The target is Gar1 from the archaeal family Desulfurococcaceae, a subunit of the H/ACA RNA-protein complex that converts uridine to pseudouridine in RNA. The binder is a 74-residue minibinder.

Target sequence: MWIPLYKIGNRVNYRNGALILIKIGYFLHRVPSGKLLVKLSTTNIPRLGSKVLNSKGEVIGFVCDIIGPVRSPFAVVKPVGAEVQVNQYEEVFLRR

Starting binder: MSSLEFLSEEALKKMEEYLEEKKEEYGEVGSRRNGKPPSEEQVEKIEKFAKENFPELSKEQIEILIATAVLKIR

This is the structural model for those sequences.
């Protein structure tokens, strides 16, 4: 079954049985615990334990907490390893 | 400016000290793991303190400063 590639809002979709990346926000910085602080740019808050991906579809970590006011939420992400490379303001995604 | 240079040690320390001092009045700022957000009143007081002390920062920068400080005092 073939499904066209399309973009809806802050999403890029590819549906030929393949990866769909949903932008949830962008990386800010590492906090002292080593976790990644992510500014969420969507009304859809990721669930705890959700895999977080870079724009290449590579897993960079897992959501371990959601903090901040309702109108300005942040995700706290446990990186898959200390070597994970992510640049300030780099967009981050969930996989459908 | 898109950098995080505004997150100086001095700015974070000042914000952390405020949040620590206000623990008795505010309780624990931001509910972790329970998904409970801070109250609107709590948010307004914390943001007012931040804006008064760092008037040069944008609303987004203030929000990032507060979130960072909250995580540092846990």
């Amino acid at each position: 079954m073939w499904i066209p590639l399309y973009k809806i809002g802050n999403r890029v979709n590819y549906r030929n049985g393949a990866l769909i990346l949903i932008k949830i926000g962008y990386f800010l910085h590492r906090v002292p615990s080593g976790k990644l602080l992510v500014k969420l740019s969507t009304t859809n808050i990721p669930r705890l334990g959700s895999k977080v991906l870079n724009s290449k579809g590579e897993v960079i970590g897992f959501v371990c907490d959601i903090i901040g006011p309702v109108r300005s939420p942040f995700a706290v992400v446990k990186p898959v390893g200390a070597e994970v490379q992510v640049n300030q303001y780099e967009e981050v995604f969930l996989r459908r | 400016m898109s950098s995080l240079e505004f997150l100086s040690e001095e700015a974070l320390k000042k914000m952390e000290e405020y949040l620590e001092e206000k623990k008795e009045e505010y309780g624990e700022v931001g509910s972790r793991r329970n998904g409970k957000p801070p109250s609107e009143e709590q948010v307004e007081k914390i943001e007012k303190f931040a804006k008064e002390n760092f008037p040069e920062l944008s609303k987004e920068q203030i929000e990032i400063l507060i979130a960072t400080a909250v995580l540092k005092i846990r």

The site on Gar1 combines a largely nonpolar strand surface, including Leu28, His29, Val31, Ile67, Phe74 and Val76, with a loop running from Gly68 to Pro73. Asp65, Lys39 and Arg71 supply charges, and Gln88 and Tyr89 lie beside Leu28. The starting binder lays its third helix across the strands, while its N-terminal tail reaches Tyr89 and an internal loop approaches Asp65 and Val70. All structures and binding effects here are model predictions, not experimental findings.

## Mutant 1: Glu63→Val

Glu63→Val is predicted to make the binder far inferior to the current lead, the starting design. From the third helix, the glutamate forms a salt bridge with Gar1's Arg71 and a hydrogen bond to Ser72. Valine can do neither and instead touches the target's Pro69 and Phe74, while binder Ile64 loses contact with Leu28. Nonpolar contact seems a poor substitute for these polar interactions.

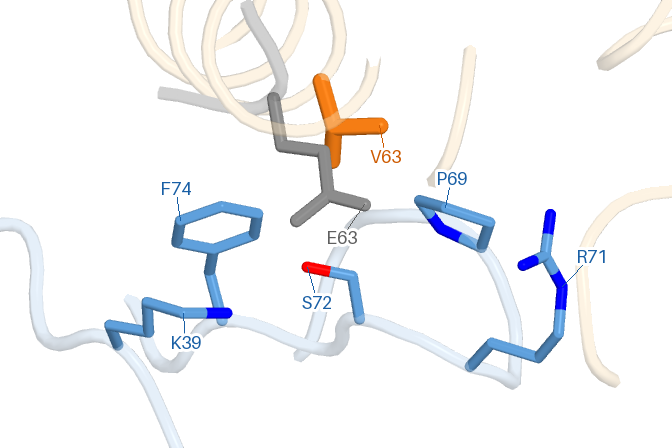
Glu63→Val near Lys39, Arg71, Ser72 and Phe74, with the old side chain in gray, the new one in orange and target residues in blue. Here and below, any dashes link polar atoms that lie close in one sampled model; only those that persist from model to model count as bonds in the text.

## Mutant 2: Arg32→Ser

For predicted binding, Arg32→Ser is inconsequential. The arginine, in the binder's internal loop, only grazes Gar1's Asp65, so there is apparently little to lose. Serine forms a backbone-to-backbone hydrogen bond with the target's Ile66, but this brings no clear gain, and the lead is unchanged.

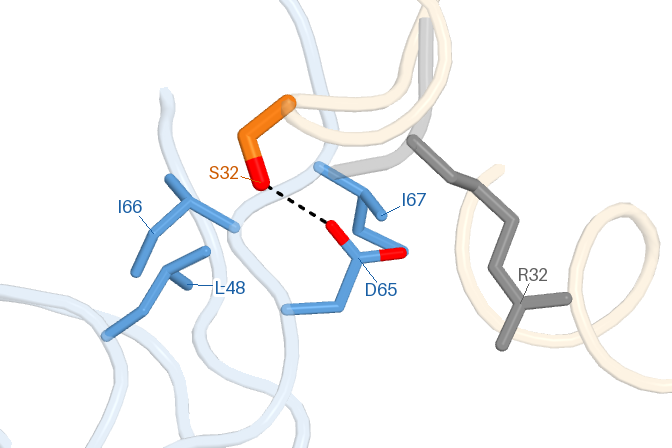
Arg32→Ser beside the target's Asp65, Ile66 and Ile67.

## Mutant 3: Ile64→Phe and Ala67→Gly

Ile64→Phe with Ala67→Gly comes out far weaker than the current lead in the prediction. Both original residues lie on the third helix against Gar1's Phe74, and Ile64 also meets Leu28. The mutant cannot be placed reliably on the target. Phenylalanine may crowd this patch, and glycine removes a methyl group and tends to destabilize helices, but the two effects cannot be separated.

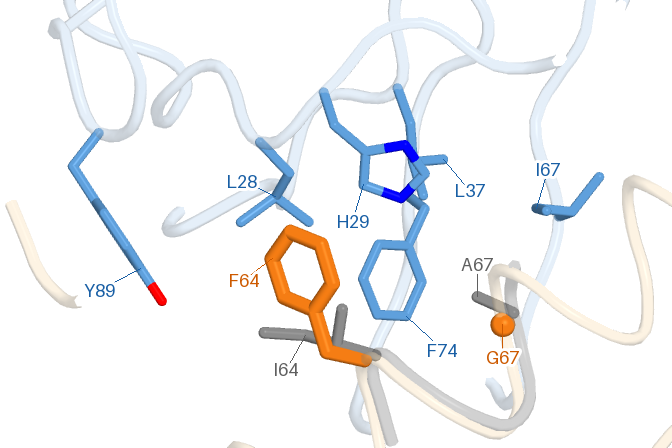
Ile64→Phe and Ala67→Gly laid onto the earlier design's pose, near the target's Leu28, Ile67 and Phe74.

## Mutant 4: Arg32→Gln

I'd call Arg32→Gln neutral for predicted binding. In place of arginine's glancing contact with Gar1's Asp65, glutamine makes the same backbone hydrogen bond to Ile66 as serine and also leans against that residue. The added contact seems too modest to matter, and the starting design remains the lead.

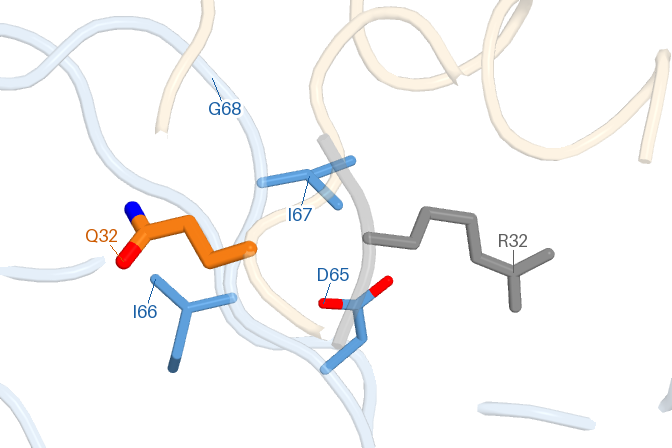
Arg32→Gln with target residues Asp65 through Gly68.

## Mutant 5: Arg32→Tyr

In terms of predicted binding, Arg32→Tyr makes the binder superior to the current lead, and it is carried forward. Tyrosine trades the marginal contact with Gar1's Asp65 for a backbone hydrogen bond and side-chain contact with Ile66. Glutamine does the same without benefit, so the contacts alone do not explain the gain. A broad, rigid ring may cover this nonpolar spot more effectively.

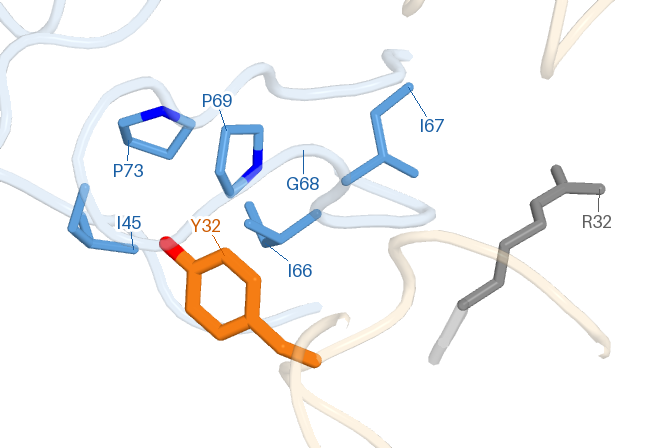
Arg32→Tyr, with the old binder laid onto the new pose, near the target's Ile45, Ile66 and Pro73.

## Mutant 6: Ile64→Lys

Ile64→Lys is very harmful to predicted binding. The isoleucine nestles against Gar1's Leu28 and Phe74, and with lysine there the model finds no convincing binding mode. The likely cause is a charged, flexible side chain on a patch that offers it no partner. This single mutation shows that position 64 is sensitive in its own right.

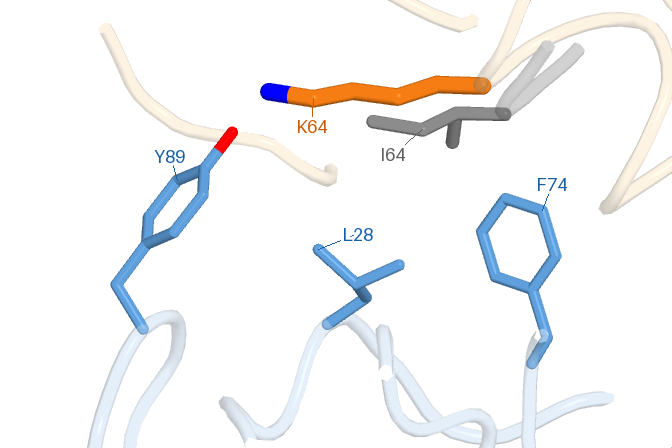
Ile64→Lys laid onto the earlier design's pose, with the target's Leu28, Phe74 and Tyr89.

## Mutant 7: Glu63→Val

Glu63→Val, now made alongside Tyr32, is computed to bind far more weakly than the current lead. Here the glutamate has no salt bridge, but it hydrogen-bonds to Gar1's Ser72 and touches Phe74. Valine again settles against Pro69 and Phe74, and binder Pro38 loses contact with the target's Gly68. The lost Ser72 interaction is common to both valine mutants, which suggests it matters even without the Arg71 pairing.

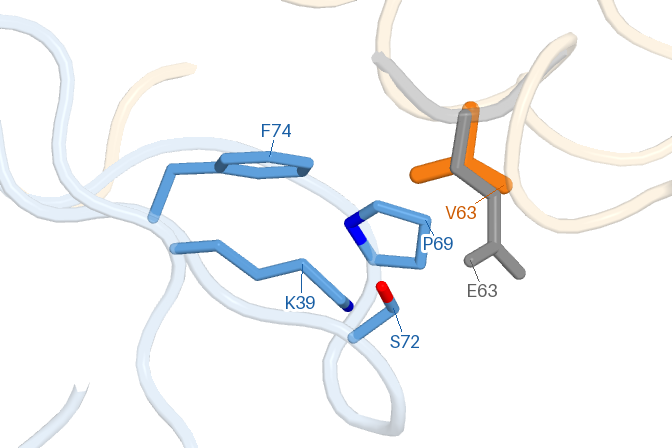
Glu63→Val among the target's Lys39, Pro69, Ser72 and Phe74.

## Mutant 8: Thr68→Gln

I'd call Thr68→Gln a heavy loser for predicted binding. This third-helix threonine both rests against Gar1's His29 and hydrogen-bonds to it, whereas the glutamine mutant has no dependable placement. Glutamine can also form hydrogen bonds, so polarity alone appears insufficient. Threonine's short reach probably suits the close approach of the helix.

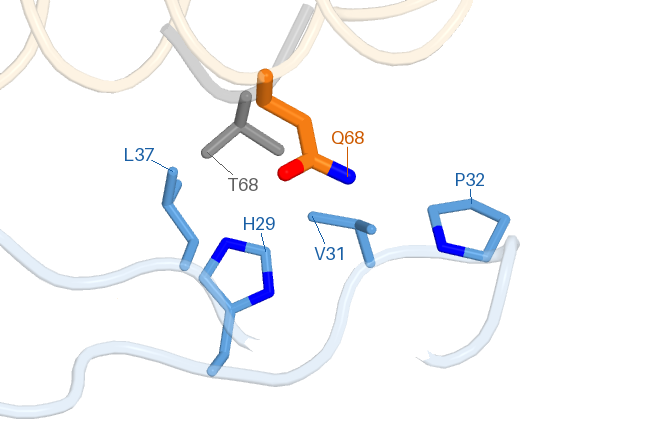
Thr68→Gln near the target's His29, Val31, Pro32 and Leu37.

## Mutant 9: Leu7→Ala

Leu7→Ala is expected to leave the binder inferior to the current lead. The leucine, in the N-terminal tail, lies against Gar1's His29, while alanine keeps no consistent hold on the target. Binder Leu4 also loses Leu28 and Gln88, and a new contact between binder Tyr32 and the target's Val70 does not compensate. Leu7 may help seat the tail as a whole.

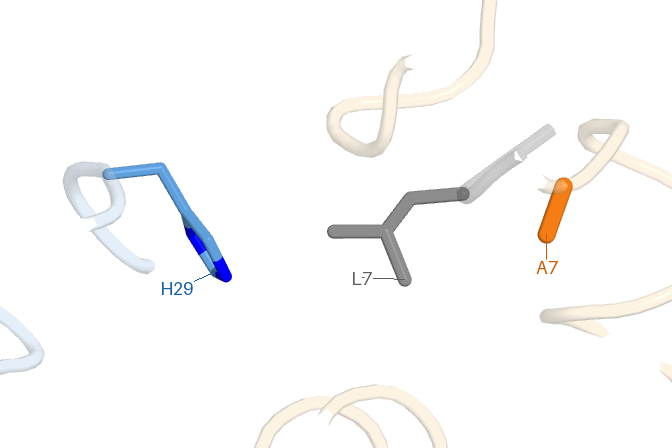
Leu7→Ala beside the target's His29.

## Mutant 10: Leu4→His

For binding to the target, Leu4→His is predicted to be harmful. The tail leucine sits against Gar1's Leu28, His29 and Gln88. Histidine keeps those neighbors, reaches Tyr89, and hydrogen-bonds to Gln88, Tyr89 and the Leu28 backbone. The richer contacts do not account for the decline, though the new bonds may fail to repay the cost of stripping water from a polar ring.

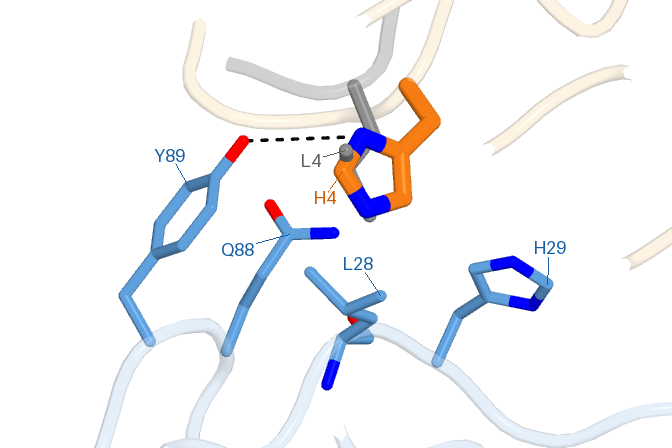
Leu4→His among the target's Leu28, His29, Gln88 and Tyr89.

## Mutant 11: Gly30→Tyr and Tyr32→Arg

Gly30→Tyr with Tyr32→Arg is modelled as stronger than the current lead, and both mutations are carried forward. Tyr30 keeps glycine's backbone hydrogen bond to Gar1's Gly68 and adds side-chain contact with Gly68 and Pro69. Position 32 gives up its backbone bond to Ile66, but the restored arginine now stretches along Ile66 and Ile67 and hydrogen-bonds to the backbone of Gly68 and Pro69.

Elsewhere, binder Ser3 gains a hydrogen bond to the target's Tyr89, and binder Leu71 reaches Leu37. Arginine did little at position 32 in the starting design, so Tyr30 may help position it, although neither mutation can take sole credit.

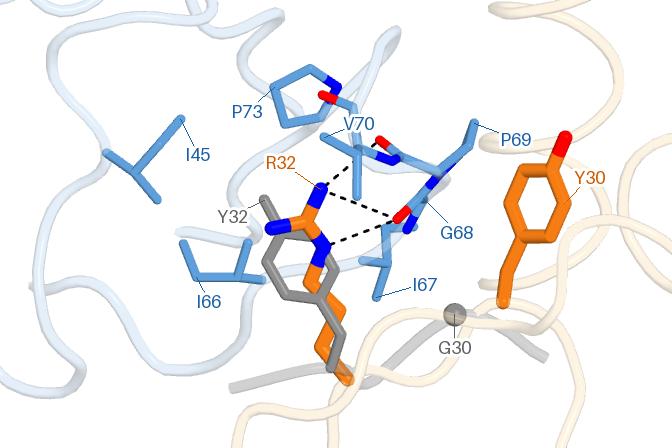
Gly30→Tyr and Tyr32→Arg along target residues Ile66 through Val70.

## Mutant 12: Leu4→Tyr

I'd call Leu4→Tyr a loser for predicted binding. Tyrosine keeps leucine's contacts with Gar1's Leu28, His29 and Gln88 and adds hydrogen bonds to Gln88 and the Leu28 backbone. However, binder Ser3 lets go of Tyr89, and binder Ile64 of Phe74. Together with the histidine result, this suggests that an aliphatic side chain fits here better than a polar ring.

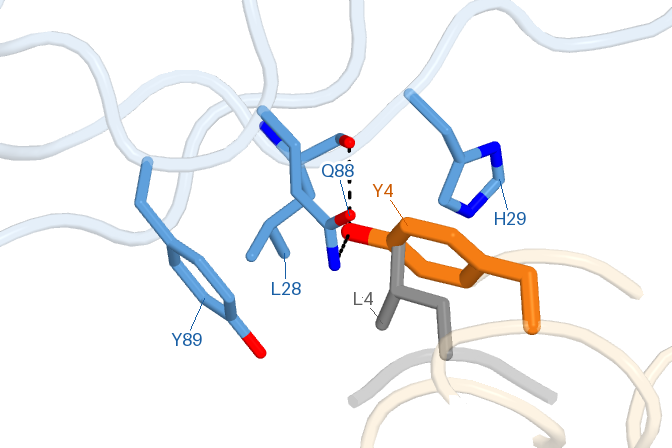
Leu4→Tyr among the target's Leu28, His29, Gln88 and Tyr89.

## Mutant 13: Glu63→Phe

Glu63→Phe is predicted to make the binder inferior to the current lead. The ring touches Gar1's Ser72 and Phe74 but cannot supply glutamate's hydrogen bond to Ser72. In the tail, Met1 replaces Ser3 against the target's Tyr89. The penalty is milder than valine's in earlier leads, perhaps because phenylalanine at least stays in contact with Ser72.

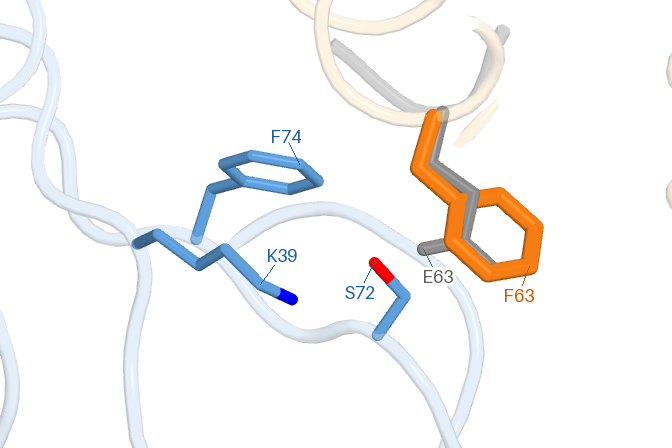
Glu63→Phe near the target's Lys39, Ser72 and Phe74.

## Mutant 14: Thr68→Phe and Val70→His

Thr68→Phe with Val70→His is very harmful to computed binding. On the third helix, Phe68 spreads over Gar1's His29, Arg30, Val31 and Leu37 but forfeits the hydrogen bond to His29. His70 presses against the target's Ile67, which valine only brushes. Binder Ser3 loses Tyr89, and binder Leu4 loses Leu28. The added bulk may displace the helix and tail, though either mutation could be responsible.

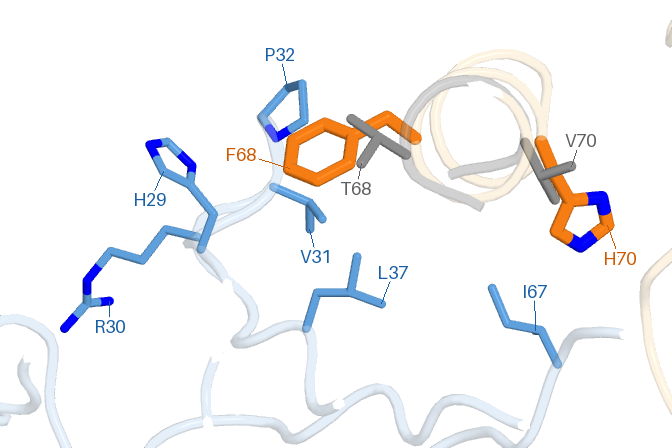
Thr68→Phe and Val70→His near the target's His29, Val31, Leu37 and Ile67.

## Mutant 15: Pro37→Ile

Pro37→Ile is predicted to bind more strongly than the current lead, and it is carried forward. At this loop position, proline and isoleucine both lie against Gar1's Val70. Binder Arg33 gains a salt bridge with the target's Asp65, while binder Ser3 releases Tyr89. Isoleucine may match valine's nonpolar surface better, or removing proline's backbone constraint may let the loop settle so that Arg33 reaches its partner.

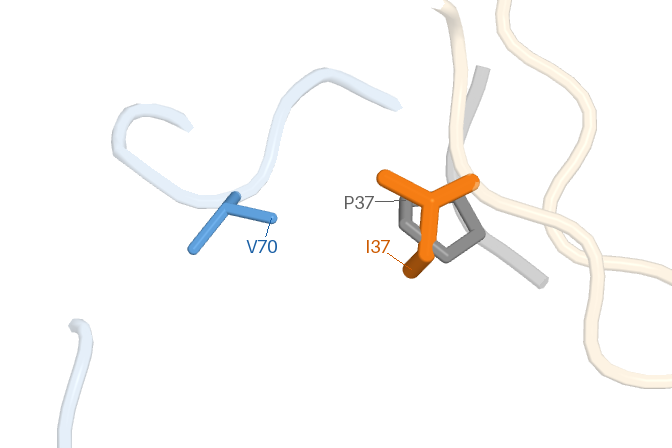
Pro37→Ile beside the target's Val70.

## Mutant 16: Leu4→Ala and Glu63→Arg

I'd call Leu4→Ala with Glu63→Arg a heavy loser for predicted binding. Alanine gives up leucine's contacts with Gar1's Leu28, His29 and Tyr89 and hardly reaches Gln88. Glu63 in this lead pairs with the target's Lys39 and hydrogen-bonds to Ser72, whereas arginine loses both bonds and brings positive charge close to Arg71. Binder Ser3 gains a hydrogen bond to Gln88, but binder Leu71 loses Leu37. Both mutations look unfavorable, and their shares are unknown.

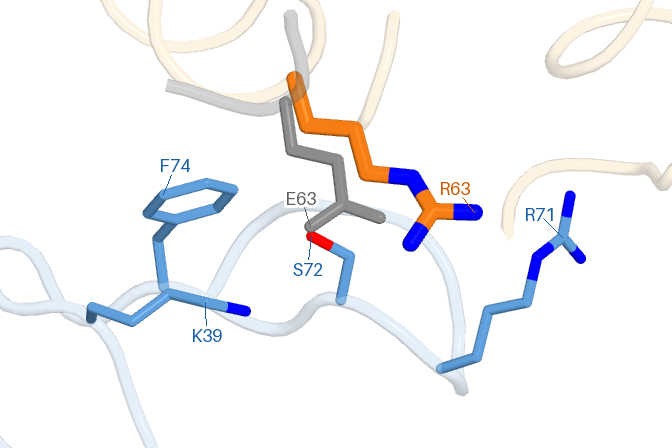
Glu63→Arg among the target's Lys39, Arg71, Ser72 and Phe74.

## Mutant 17: Arg32→Gln

In terms of predicted binding, Arg32→Gln now makes the binder far inferior to the current lead. Glutamine returns to its contact and backbone bond with Gar1's Ile66, abandoning arginine's contact with Ile67 and hydrogen bonds to the Gly68 and Pro69 backbone. Binder Glu63 also loses its salt bridge with Lys39. The same mutation is neutral in the starting design, presumably because arginine there has almost no interactions to surrender.

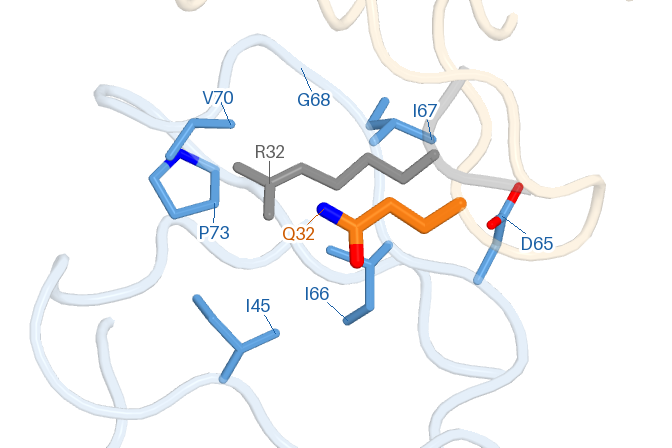
Arg32→Gln near the target's Ile66, Ile67, Gly68 and Val70.

## Mutant 18: Arg32→Met and Thr68→Leu

Arg32→Met with Thr68→Leu is very harmful to predicted binding, and the mutant has no trustworthy position on the target. Methionine is long but cannot donate arginine's hydrogen bonds to the backbone of Gar1's Gly68 and Pro69. Leucine is bulkier than threonine and lacks a hydroxyl for His29. Both positions are sensitive to single mutations, so either change could explain the result.

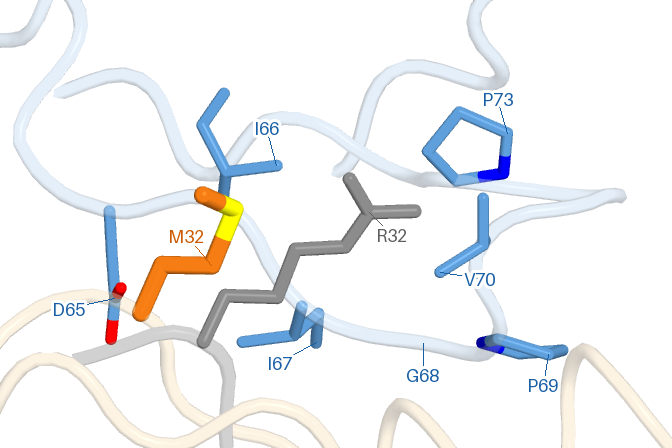
Arg32→Met along target residues Asp65 through Val70.

## The resulting design and what Gar1 favors

The best design is mutant 15, which has a confidently modelled interface and is predicted to bind far better than the start. It differs from the start only by Gly30→Tyr and Pro37→Ile, since position 32 passes through tyrosine and returns to arginine.

Final binder: MSSLEFLSEEALKKMEEYLEEKKEEYGEVYSRRNGKIPSEEQVEKIEKFAKENFPELSKEQIEILIATAVLKIR

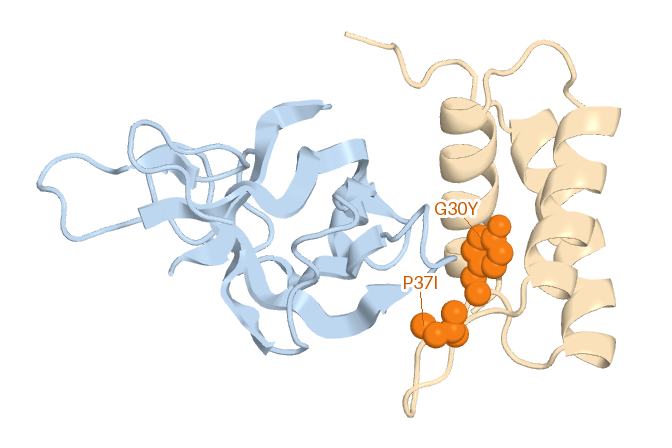
The final complex, with the target in pale blue, the binder in pale orange and side chains that differ from the start as orange spheres.

On the third helix, the predictions favor glutamate at 63, to hydrogen-bond with Gar1's Ser72 near the positive Lys39 and Arg71. They favor an aliphatic side chain at 64 against Leu28 and Phe74, and a small hydroxyl-bearing threonine at 68 against His29. Binder Ala67 and Leu71 complete this face, though neither is tested alone.

In the internal loop, where the predicted gains arise, the favored combination is Tyr30 over the target's Gly68 and Pro69, Arg32 bonding to their backbone, and Ile37 against Val70, with Arg33 paired to Asp65. In the tail, the predictions favor leucine at 4, beside the target's Leu28 and His29, and at 7, even though Leu7 shows no steady contact in the final model.

The changes to avoid, by these predictions, are nonpolar residues at 63, lysine at 64, longer side chains at 68, polar rings at 4, and shortening Leu7 or a well-seated Arg32. Positive charge at 63 is also suspect. Extra contacts or hydrogen bonds alone do not improve predicted binding at this site, particularly when they displace interactions already in place.